# A nanobody loop on the strands of a SPOR domain

An exposed β-sheet with charged residues beside nonpolar ones poses two chemical problems. A binder has to fit the nonpolar surface closely enough to displace water, and it has to compensate any charges that it covers. The target here, a SPOR domain-containing protein from Acetobacteraceae, presented such a mixture.

Target sequence: TLAALPAAAAPPSPVRSTGGVVVQLGALDSESGARSEWDRLARRAPEALQGRTPQVLRFERDGYPTMWRLRTGGFDSRDSASSFCDTIKSRGGACAVIGG

Starting nanobody (VHH): QVQLVESGGGSVQAGGSLRLSCAASGQTSSVYYYGWFRQAPGKEREGVAALYLRDGTTYYADSVKGRFTVSLDNAKNTVYLQMNSLKPEDTALYYCAASLSDFPLWYDADLYTYWGQGTQVTVSA

The two are predicted to dock like this:
């Protein structure tokens, strides 16, 4: 976990749990766009996405359009997530490791 | 690893100005974005401004556009947030953050790997 002082506003977390390492593959302006991006990546990097499932997460902030974050998990470590991201990037995709 | 240390917070009357500094050290060549976030008591952390290092593009929340300016001094590896025309609603704990992702959602705190401890800004009416 990450935590700080008595103020509730301290950077609260990176609260880490087992299996908390995920990657973000995109942020699309529609749910269907995020699902289409998963399909595109599956065609470009089938070996990387085999057996993995998409997580499509609505992301709302006041003053910004709603976005859908495309993520996938199941990584044992930050190193394995980083290797996955290297593969995705080599196939023309975006990828960021989150957590760890 | 990237270390970030904020300074420059304080108390000011409405209409005043402050400049926040964020000294970055470590493997800073891997950073794609420096971002400023803030959190007021009882509210979620929100993105304030960001600087994309590859082309110098700056991003601002609508609530601060025209009043705040983010910049970088490459020689000092220091990111600044110039805050002008401050309002009481700008009162918050301000954080500097660094993202190692070349990913365009600048206000998504989850994309920022390294964070400072925060510096308090208090704006009195």
């Amino acid at each position: 976990t990450l935590a700080a002082l008595p103020a509730a506003a301290a950077p609260p977390s990176p609260v880490r749990s087992t299996g908390g390492v995920v990657v973000q593959l995109g942020a699309l302006d529609s749910e269907s766009g995020a699902r289409s991006e998963w399909d595109r990546l599956a065609r470009r990097a089938p070996e990387a996405l085999q057996g993995r499932t998409p997580q499509v997460l609505r992301f709302e902030r006041d003053g910004y359009p709603t976005m859908w974050r495309l993520r996938t998990g199941g990584f044992d470590s930050r190193d394995s997530a980083s290797s996955f991201c290297d593969t995705i990037k080599s196939r023309g995709g975006a990828c960021a490791v989150i957590g760890g | 690893q990237v270390q970030l240390v904020e300074s420059g917070g304080g108390s000011v009357q409405a209409g005043g100005s402050l400049r926040l500094s964020c000294a970055a050290s470590g493997q800073t060549s891997s950073v794609y974005y420096y971002g400023w976030f803030r959190q007021a008591p009882g509210k979620e952390r929100e993105g304030v401004a960001a600087l994309y290092l590859r082309d110098g593009t700056t991003y601002y929340a609508d609530s601060v556009k025209g009043r705040f300016t983010v910049s970088l001094d490459n020689a000092k590896n220091t990111v600044y947030l110039q805050m002008n025309s401050l309002k009481p609603e700008d009162t918050a704990l301000y954080y500097c953050a660094a993202s190692l992702s070349d990913f365009p959602l600048w206000y998504d705190a989850d994309l920022y790997t390294y964070w400072g401890q925060g510096t308090q800004v208090t704006v009195s009416a």

All structures and outcomes came from computation, and none was measured in an experiment. Residues are numbered sequentially along each chain, without an antibody numbering scheme.

The starting nanobody met the target mainly through CDR3, which reached a patch of mostly small residues around target G26, the aromatic rings of target F59 and Y64, and target arginines R61, R69 and R71. Each variant was made from the baseline, the best design up to that point, and compared with it.

## The strand surface and the CDR3 loop

The first variant combined F103→W and D110→E. Binder F103 had rested on target Q24, L25, G26 and A94, while D110 formed salt bridges with target R69 and R71 and touched I98. Predicted binding was improved, and both substitutions were kept.

W103 additionally reached target A27, C95 and A96, and E110 preserved the aspartate's contacts. The pose shifted, bringing binder L105 against target M67 and breaking a salt bridge between framework E44 and target R61. Either the broader ring or the longer acid could have been responsible for the gain.

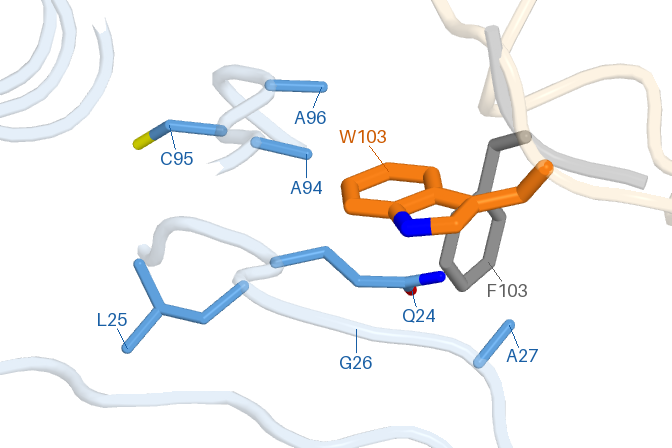
F103→W near target Q24 to A27 and A94 to A96, with the old binder overlaid on the new pose, the old side chain gray, the new orange and target residues blue. Here and below, any dashes link polar atoms that lie close in one sampled model; some don't hold up in repeat predictions, and the text doesn't count them.

Y52→N in CDR2 and T113→S in CDR3 altered two residues that had no lasting contact with the target. This variant was expected to be a weaker binder and was set aside. Neither new residue engaged the target, but the pose moved and binder W103 lost target A27. The contacts offered no direct explanation.

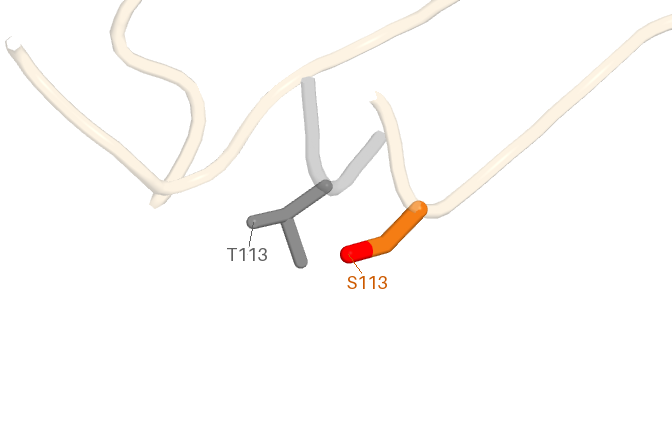
T113→S, with no target residue close enough to draw.

Y107→L replaced a ring lying against target F59, R61 and Y64, and L111→I changed a residue that grazed target Q24 and I98. Predicted binding was greatly reduced, so the baseline stood. The nanobody could not be placed reliably. Leucine lacks a flat face for aromatic and arginine neighbours, a plausible cause, although the branching of I111 may also have mattered.

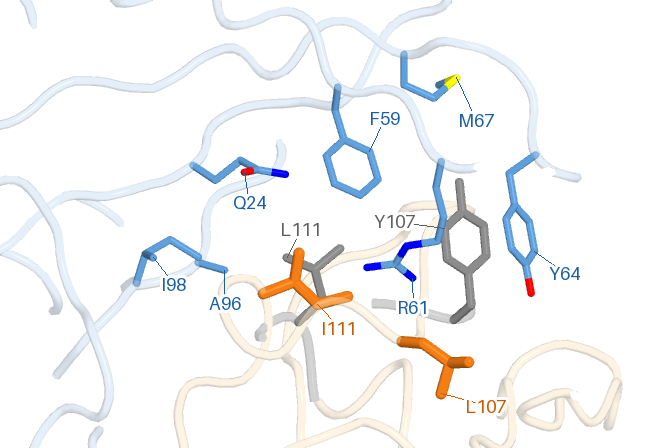
Y107→L and L111→I with target Q24, F59, R61, Y64 and I98.

Next came D102→T and A109→E, at two CDR3 positions without a persistent target partner. Predicted binding was improved, making this the baseline. T102 brushed target A94, E109 found no steady partner, and a shift in pose gave binder Y107 a backbone hydrogen bond to target R61. Relocating a negative charge along the loop may have suited the arginine-rich surface.

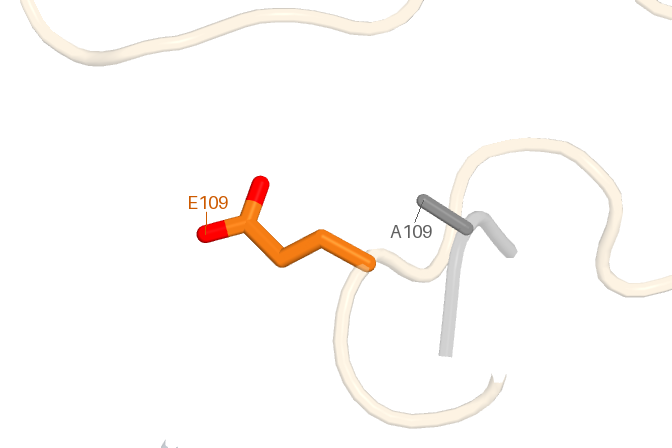
A109→E, with no target residue near enough to show.

W103→F restored the original ring where tryptophan had covered target Q24 to A27 and A94 to A96, while L105→Q replaced a leucine touching target A27 and M67. The result was expected to be a stronger binder, and both substitutions were carried forward.

In a shifted pose, F103 kept all of those partners except A27, and Q105 only skimmed target A27 and M67. Phenylalanine therefore seemed sufficient for this patch, a reason not to credit the earlier gain to tryptophan alone.

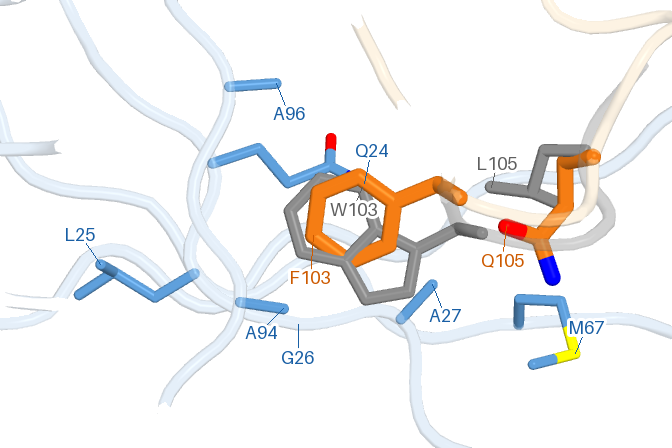
W103→F and L105→Q with target Q24 to A27, M67, A94 and A96.

## Around target G26, F59 and R69

F103→Y added a hydroxyl to the ring on the target's G26 patch, and D108→S removed an acid that lay against target F59 and paired with R69. Predicted binding was sharply reduced, and neither was kept. The nanobody adopted a different pose, with Y103 on target A94 alone and S108 disengaged. Burying a hydroxyl and losing a salt bridge could each have been costly.

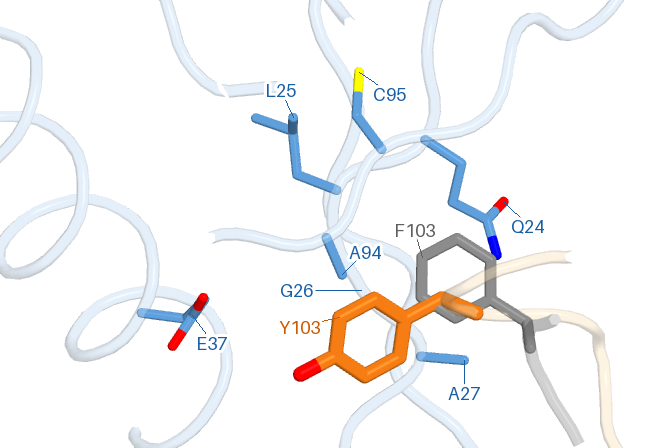
F103→Y with target Q24 to A27, E37, A94 and C95.

The same F103→Y on that patch was then paired with D108→E, which lengthened the acid facing target F59 and R69. This too was expected to be a much weaker binder and was dropped. In another orientation, Y103 met target A96 and I98, while E108 just reached R61. Keeping the charge did not rescue the design, which cast suspicion on the tyrosine without clearing the longer acid.

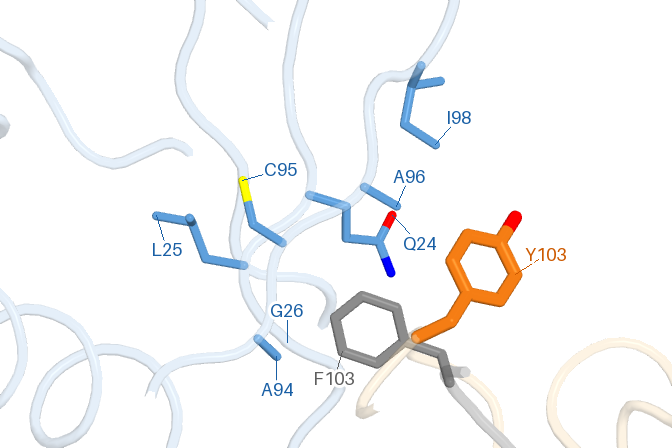
F103→Y with target Q24 to G26, A94 to A96 and I98.

S101→I enlarged a residue in light contact with target A96, and W106→Y shrank the ring resting on target Y64. Predicted binding was greatly reduced, and the baseline was retained. No dependable pose emerged. Isoleucine may have crowded the strand, or tyrosine may have covered Y64 less well than the indole did.

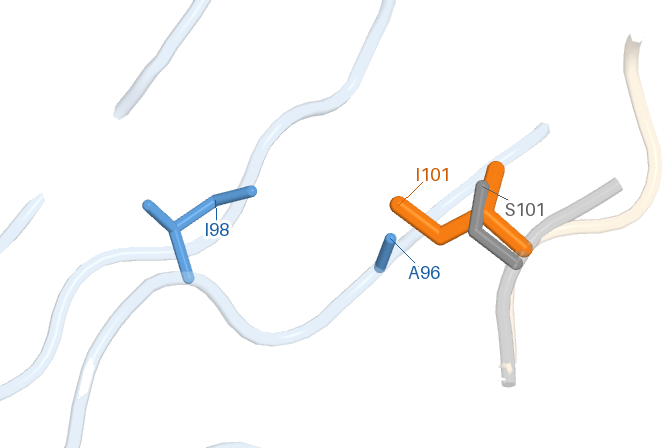
S101→I near target A96 and I98, with the variant overlaid on the baseline pose.

D108→Y put a neutral ring in place of the acid at target F59 and R69. It came with T113→I, at a position that by then grazed target R78 and V97. A far weaker binder was expected, and the pair was discarded. The pose was uncertain, but the loss of a charge partner for R69 was a likely contributor.

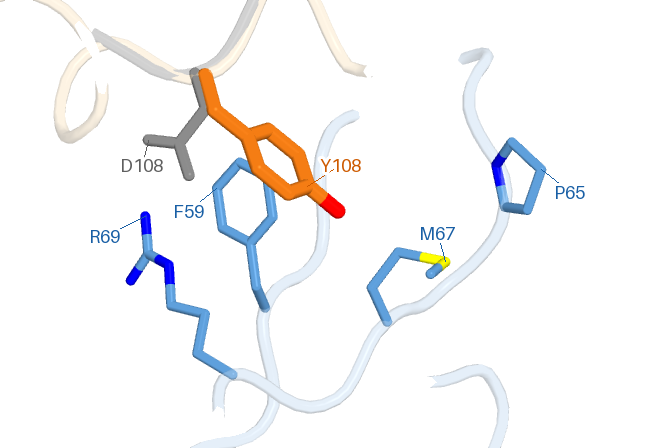
D108→Y superimposed on the baseline pose, with target F59, P65, M67 and R69.

## Around target R61 and the neighbouring arginines

S101→I, beside target A96, was tried with Y107→A, which removed the ring contacting target F59, R61 and Y64. Predicted binding was much reduced, and neither substitution was adopted. There was no reliable model of the complex. A methyl group could hardly have filled the tyrosine's space, although I101 had also been present in an earlier large loss.

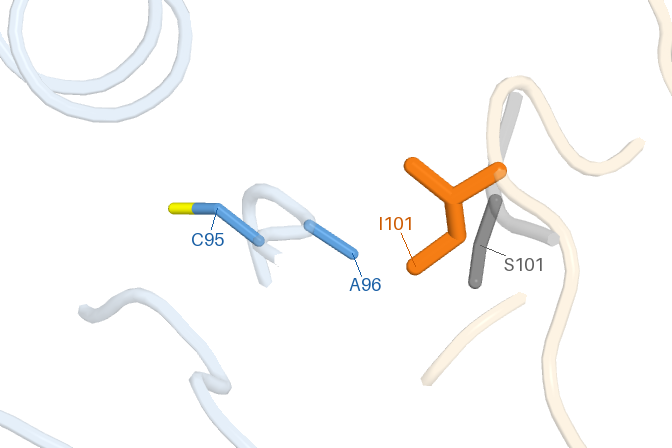
S101→I superimposed on the baseline pose, with target C95 and A96.

E109→T removed an acid that, in this baseline, had formed a salt bridge with target R61. E110→D shortened the acid paired with target R69 and R71. Predicted binding was reduced, so both glutamates stayed. T109 had no steady partner, whereas D110 held both arginines and touched target I98. The lost bridge to R61 was one possible cause, and poorer geometry from the shorter acid was another.

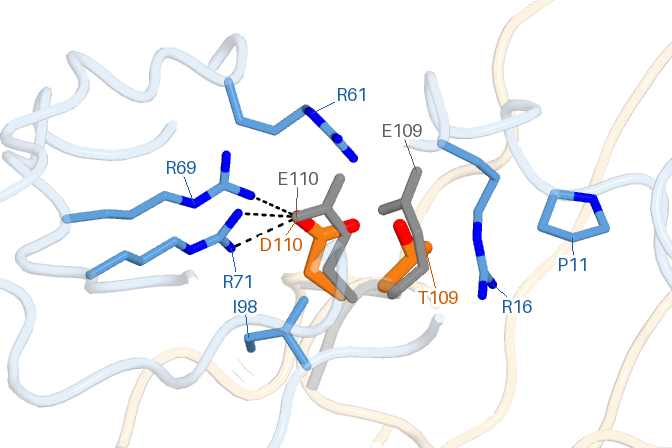
E109→T and E110→D with target R61, R69, R71 and I98.

Y107→F took the hydroxyl from the ring against target F59, R61 and Y64, while E109→V replaced the acid paired with R61. The variant was expected to be a much weaker binder and was not kept. Its placement was unresolved. Both substitutions removed polar groups near R61, perhaps leaving that arginine poorly compensated.

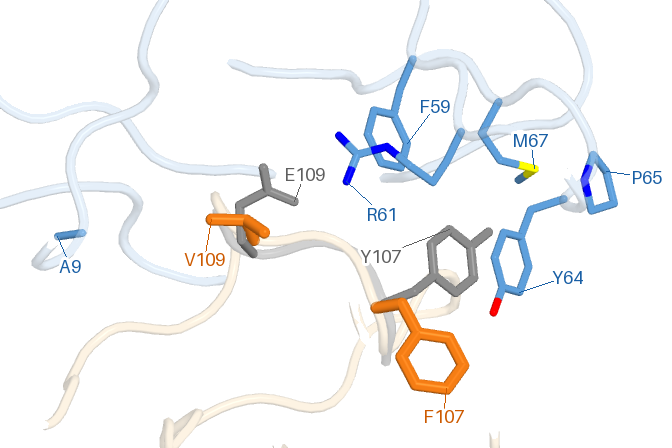
Y107→F and E109→V overlaid on the baseline pose, with target F59, R61, Y64 and M67.

## Target M67 and the rim of the site

T28→I changed a CDR1 residue with no regular target contact, and Q105→T shortened one that lightly touched target A27 and M67. Predicted binding was improved, and both entered the baseline.

T105 settled against target F59 and M67, and as the pose shifted, binder F103 gained target A27 and lost A96. I28 still had no partner. The compact threonine, with a methyl group suited to these nonpolar neighbours, offered a plausible explanation, although it was never tested alone.

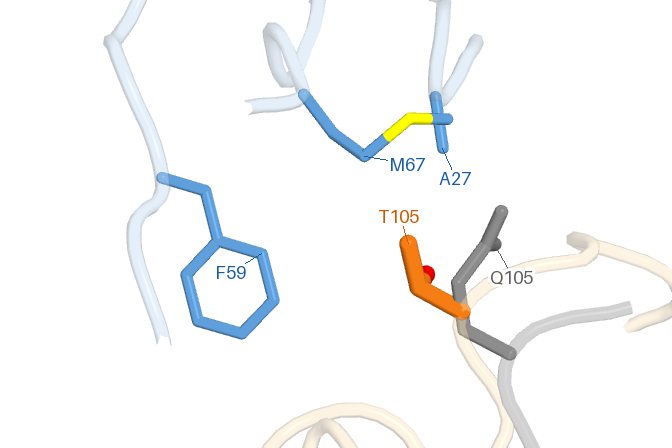
Q105→T with target A27, F59 and M67.

Y107→F, at target F59, R61 and Y64, was next combined with L111→D, where leucine had skimmed target Q24 and I98. Predicted binding was greatly reduced, leaving the baseline in place.

F107 kept the ring's partners and added target M67, but D111 made no lasting contact. The pose shifted so that binder G47 and A61 met target Y64 and binder D62 met target G63, while F103 lost target Q24, L25 and A27. The new contacts apparently could not make up for loosening the hold on the strand.

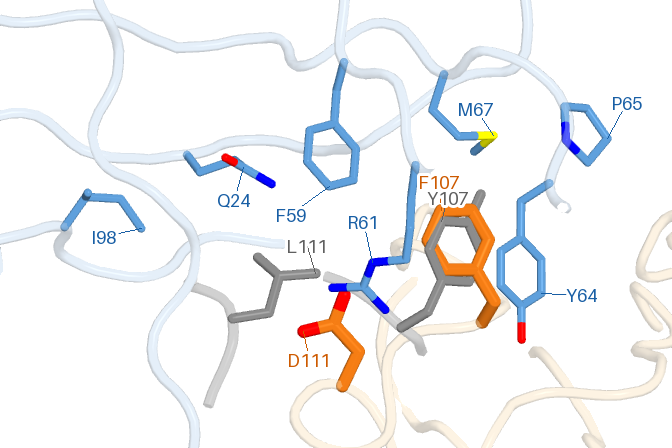
Y107→F and L111→D with target Q24, F59, R61, Y64, M67 and I98.

T102→Y enlarged a residue brushing target A94, and E110→D again shortened the partner of target R69 and R71. A weaker binder was expected, and the variant was set aside. Y102 still only brushed A94, and D110 kept both salt bridges. Binder L100 and S101 even gained hydrogen bonds to target K89 and C95, respectively, and F103 regained target A96. These contacts did not explain the loss, though both returns to D110 had now accompanied one.

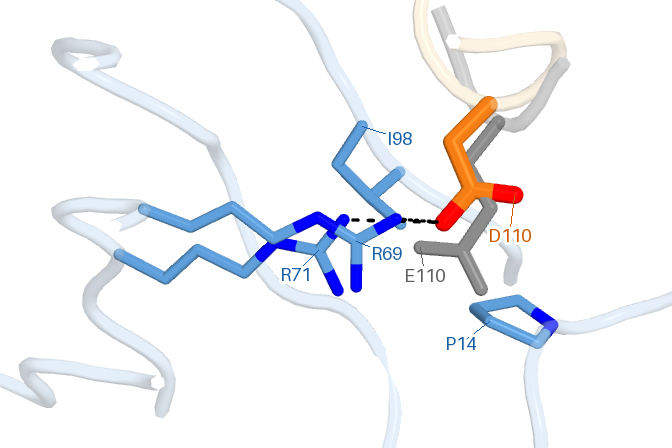
E110→D with target P14, R69, R71 and I98.

## Along CDR3 from target K89 to Y64

L100→W added bulk where leucine had just reached target K89, and W106→Y changed the ring on target Y64. Predicted binding was sharply reduced, and neither was retained. No trustworthy pose was found. A second large loss with Y106 suggested that the indole mattered, although each came with a bulkier residue elsewhere in the loop.

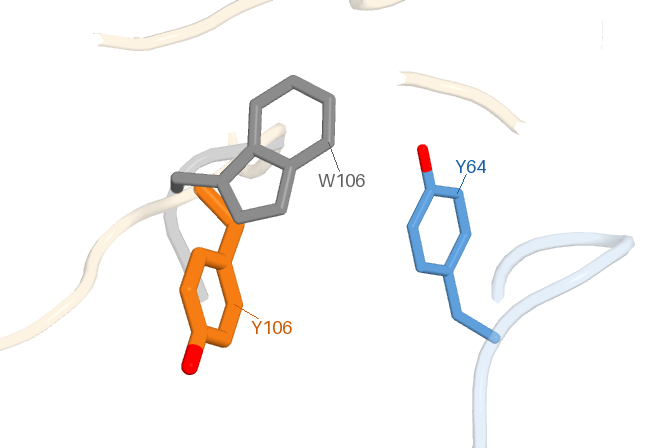
W106→Y beside target Y64, with the variant overlaid on the baseline pose.

L100→I reshaped the same residue at the edge of target K89, while D108→S removed the acid contacting target F59 and R69. This variant was expected to be a far weaker binder and was dropped. It sat in a different pose, with neither new residue steadily engaged. Both S108 variants had reoriented, consistent with aspartate helping to position the loop.

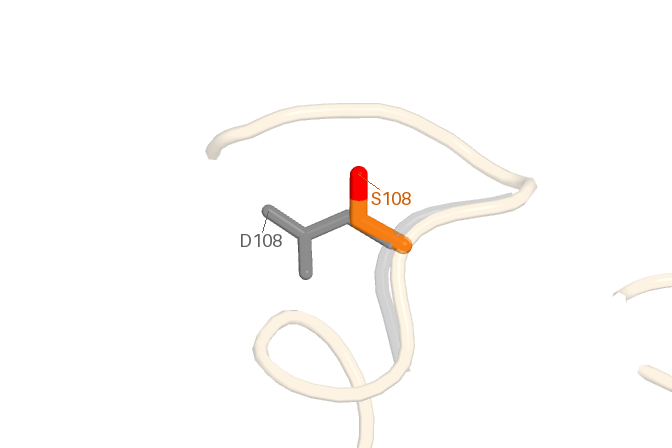
D108→S with the old binder overlaid on the new pose and no target residue close enough to draw.

P104→N replaced a proline grazing target A27 and M67, and D108→I made the partner of target F59 and R69 nonpolar. Predicted binding was greatly reduced, so the baseline held. The complex could not be modelled with confidence. Isoleucine cannot form a salt bridge, and losing proline may also have loosened the loop.

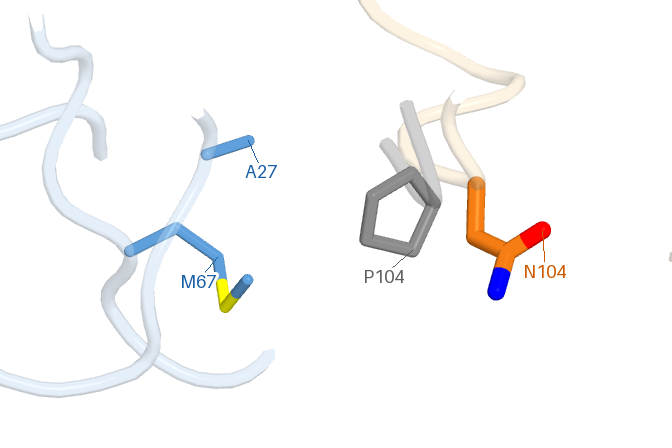
P104→N superimposed on the baseline pose, with target A27 and M67.

F103→A removed the ring covering target Q24 to A27, A94 and C95, and W106→I removed the ring on target Y64. A much weaker binder was expected, and the pair was not kept. No convincing pose remained, probably because so much aromatic surface had been taken away at once.

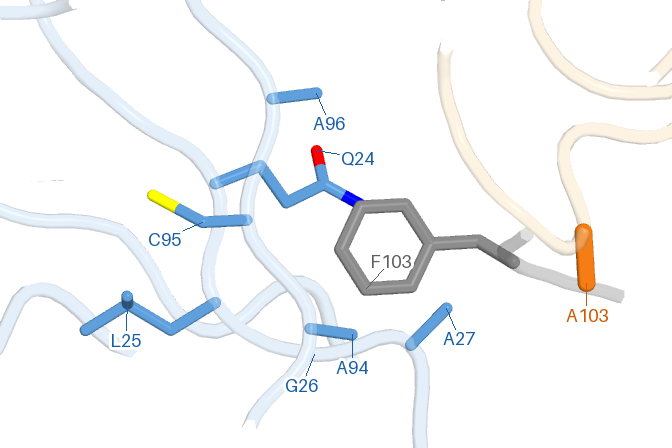
F103→A overlaid on the baseline pose, with target Q24 to A27 and A94 to A96.

## The interface as a whole

The best design was the baseline established by T28→I and Q105→T. Relative to the start it carried T28→I, D102→T, L105→T, A109→E and D110→E. It was expected to be a much stronger binder, and its interface was modelled with confidence.

Final sequence: QVQLVESGGGSVQAGGSLRLSCAASGQISSVYYYGWFRQAPGKEREGVAALYLRDGTTYYADSVKGRFTVSLDNAKNTVYLQMNSLKPEDTALYYCAASLSTFPTWYDEELYTYWGQGTQVTVSA

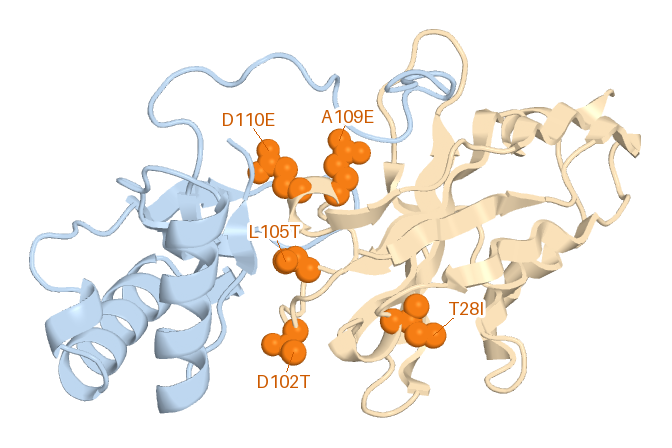
The final complex, with the target pale blue, the binder pale orange and side chains that differ from the start as orange spheres.

The predictions favored a CDR3 that combined aromatic cover with well-placed acids. Binder F103 covered the target's G26 patch, where tryptophan was also accommodated. W106 lay on target Y64, Y107 met target F59, R61 and Y64, and a compact T105 fitted against target F59 and M67. For the charges, the predictions favored aspartate at binder position 108, facing target R69, and glutamate at 110, bridging R69 and R71. Glutamate at 109 was also retained, though its bridge to target R61 appeared in only some models. Framework Y95 added a contact with target A9.

The predictions argued against tyrosine or alanine at binder position 103, against every replacement tried for W106, Y107 or D108, and against isoleucine at 101. Because substitutions came in pairs, these warnings were firmest where a loss recurred with different partners, as it did for Y107 and D108.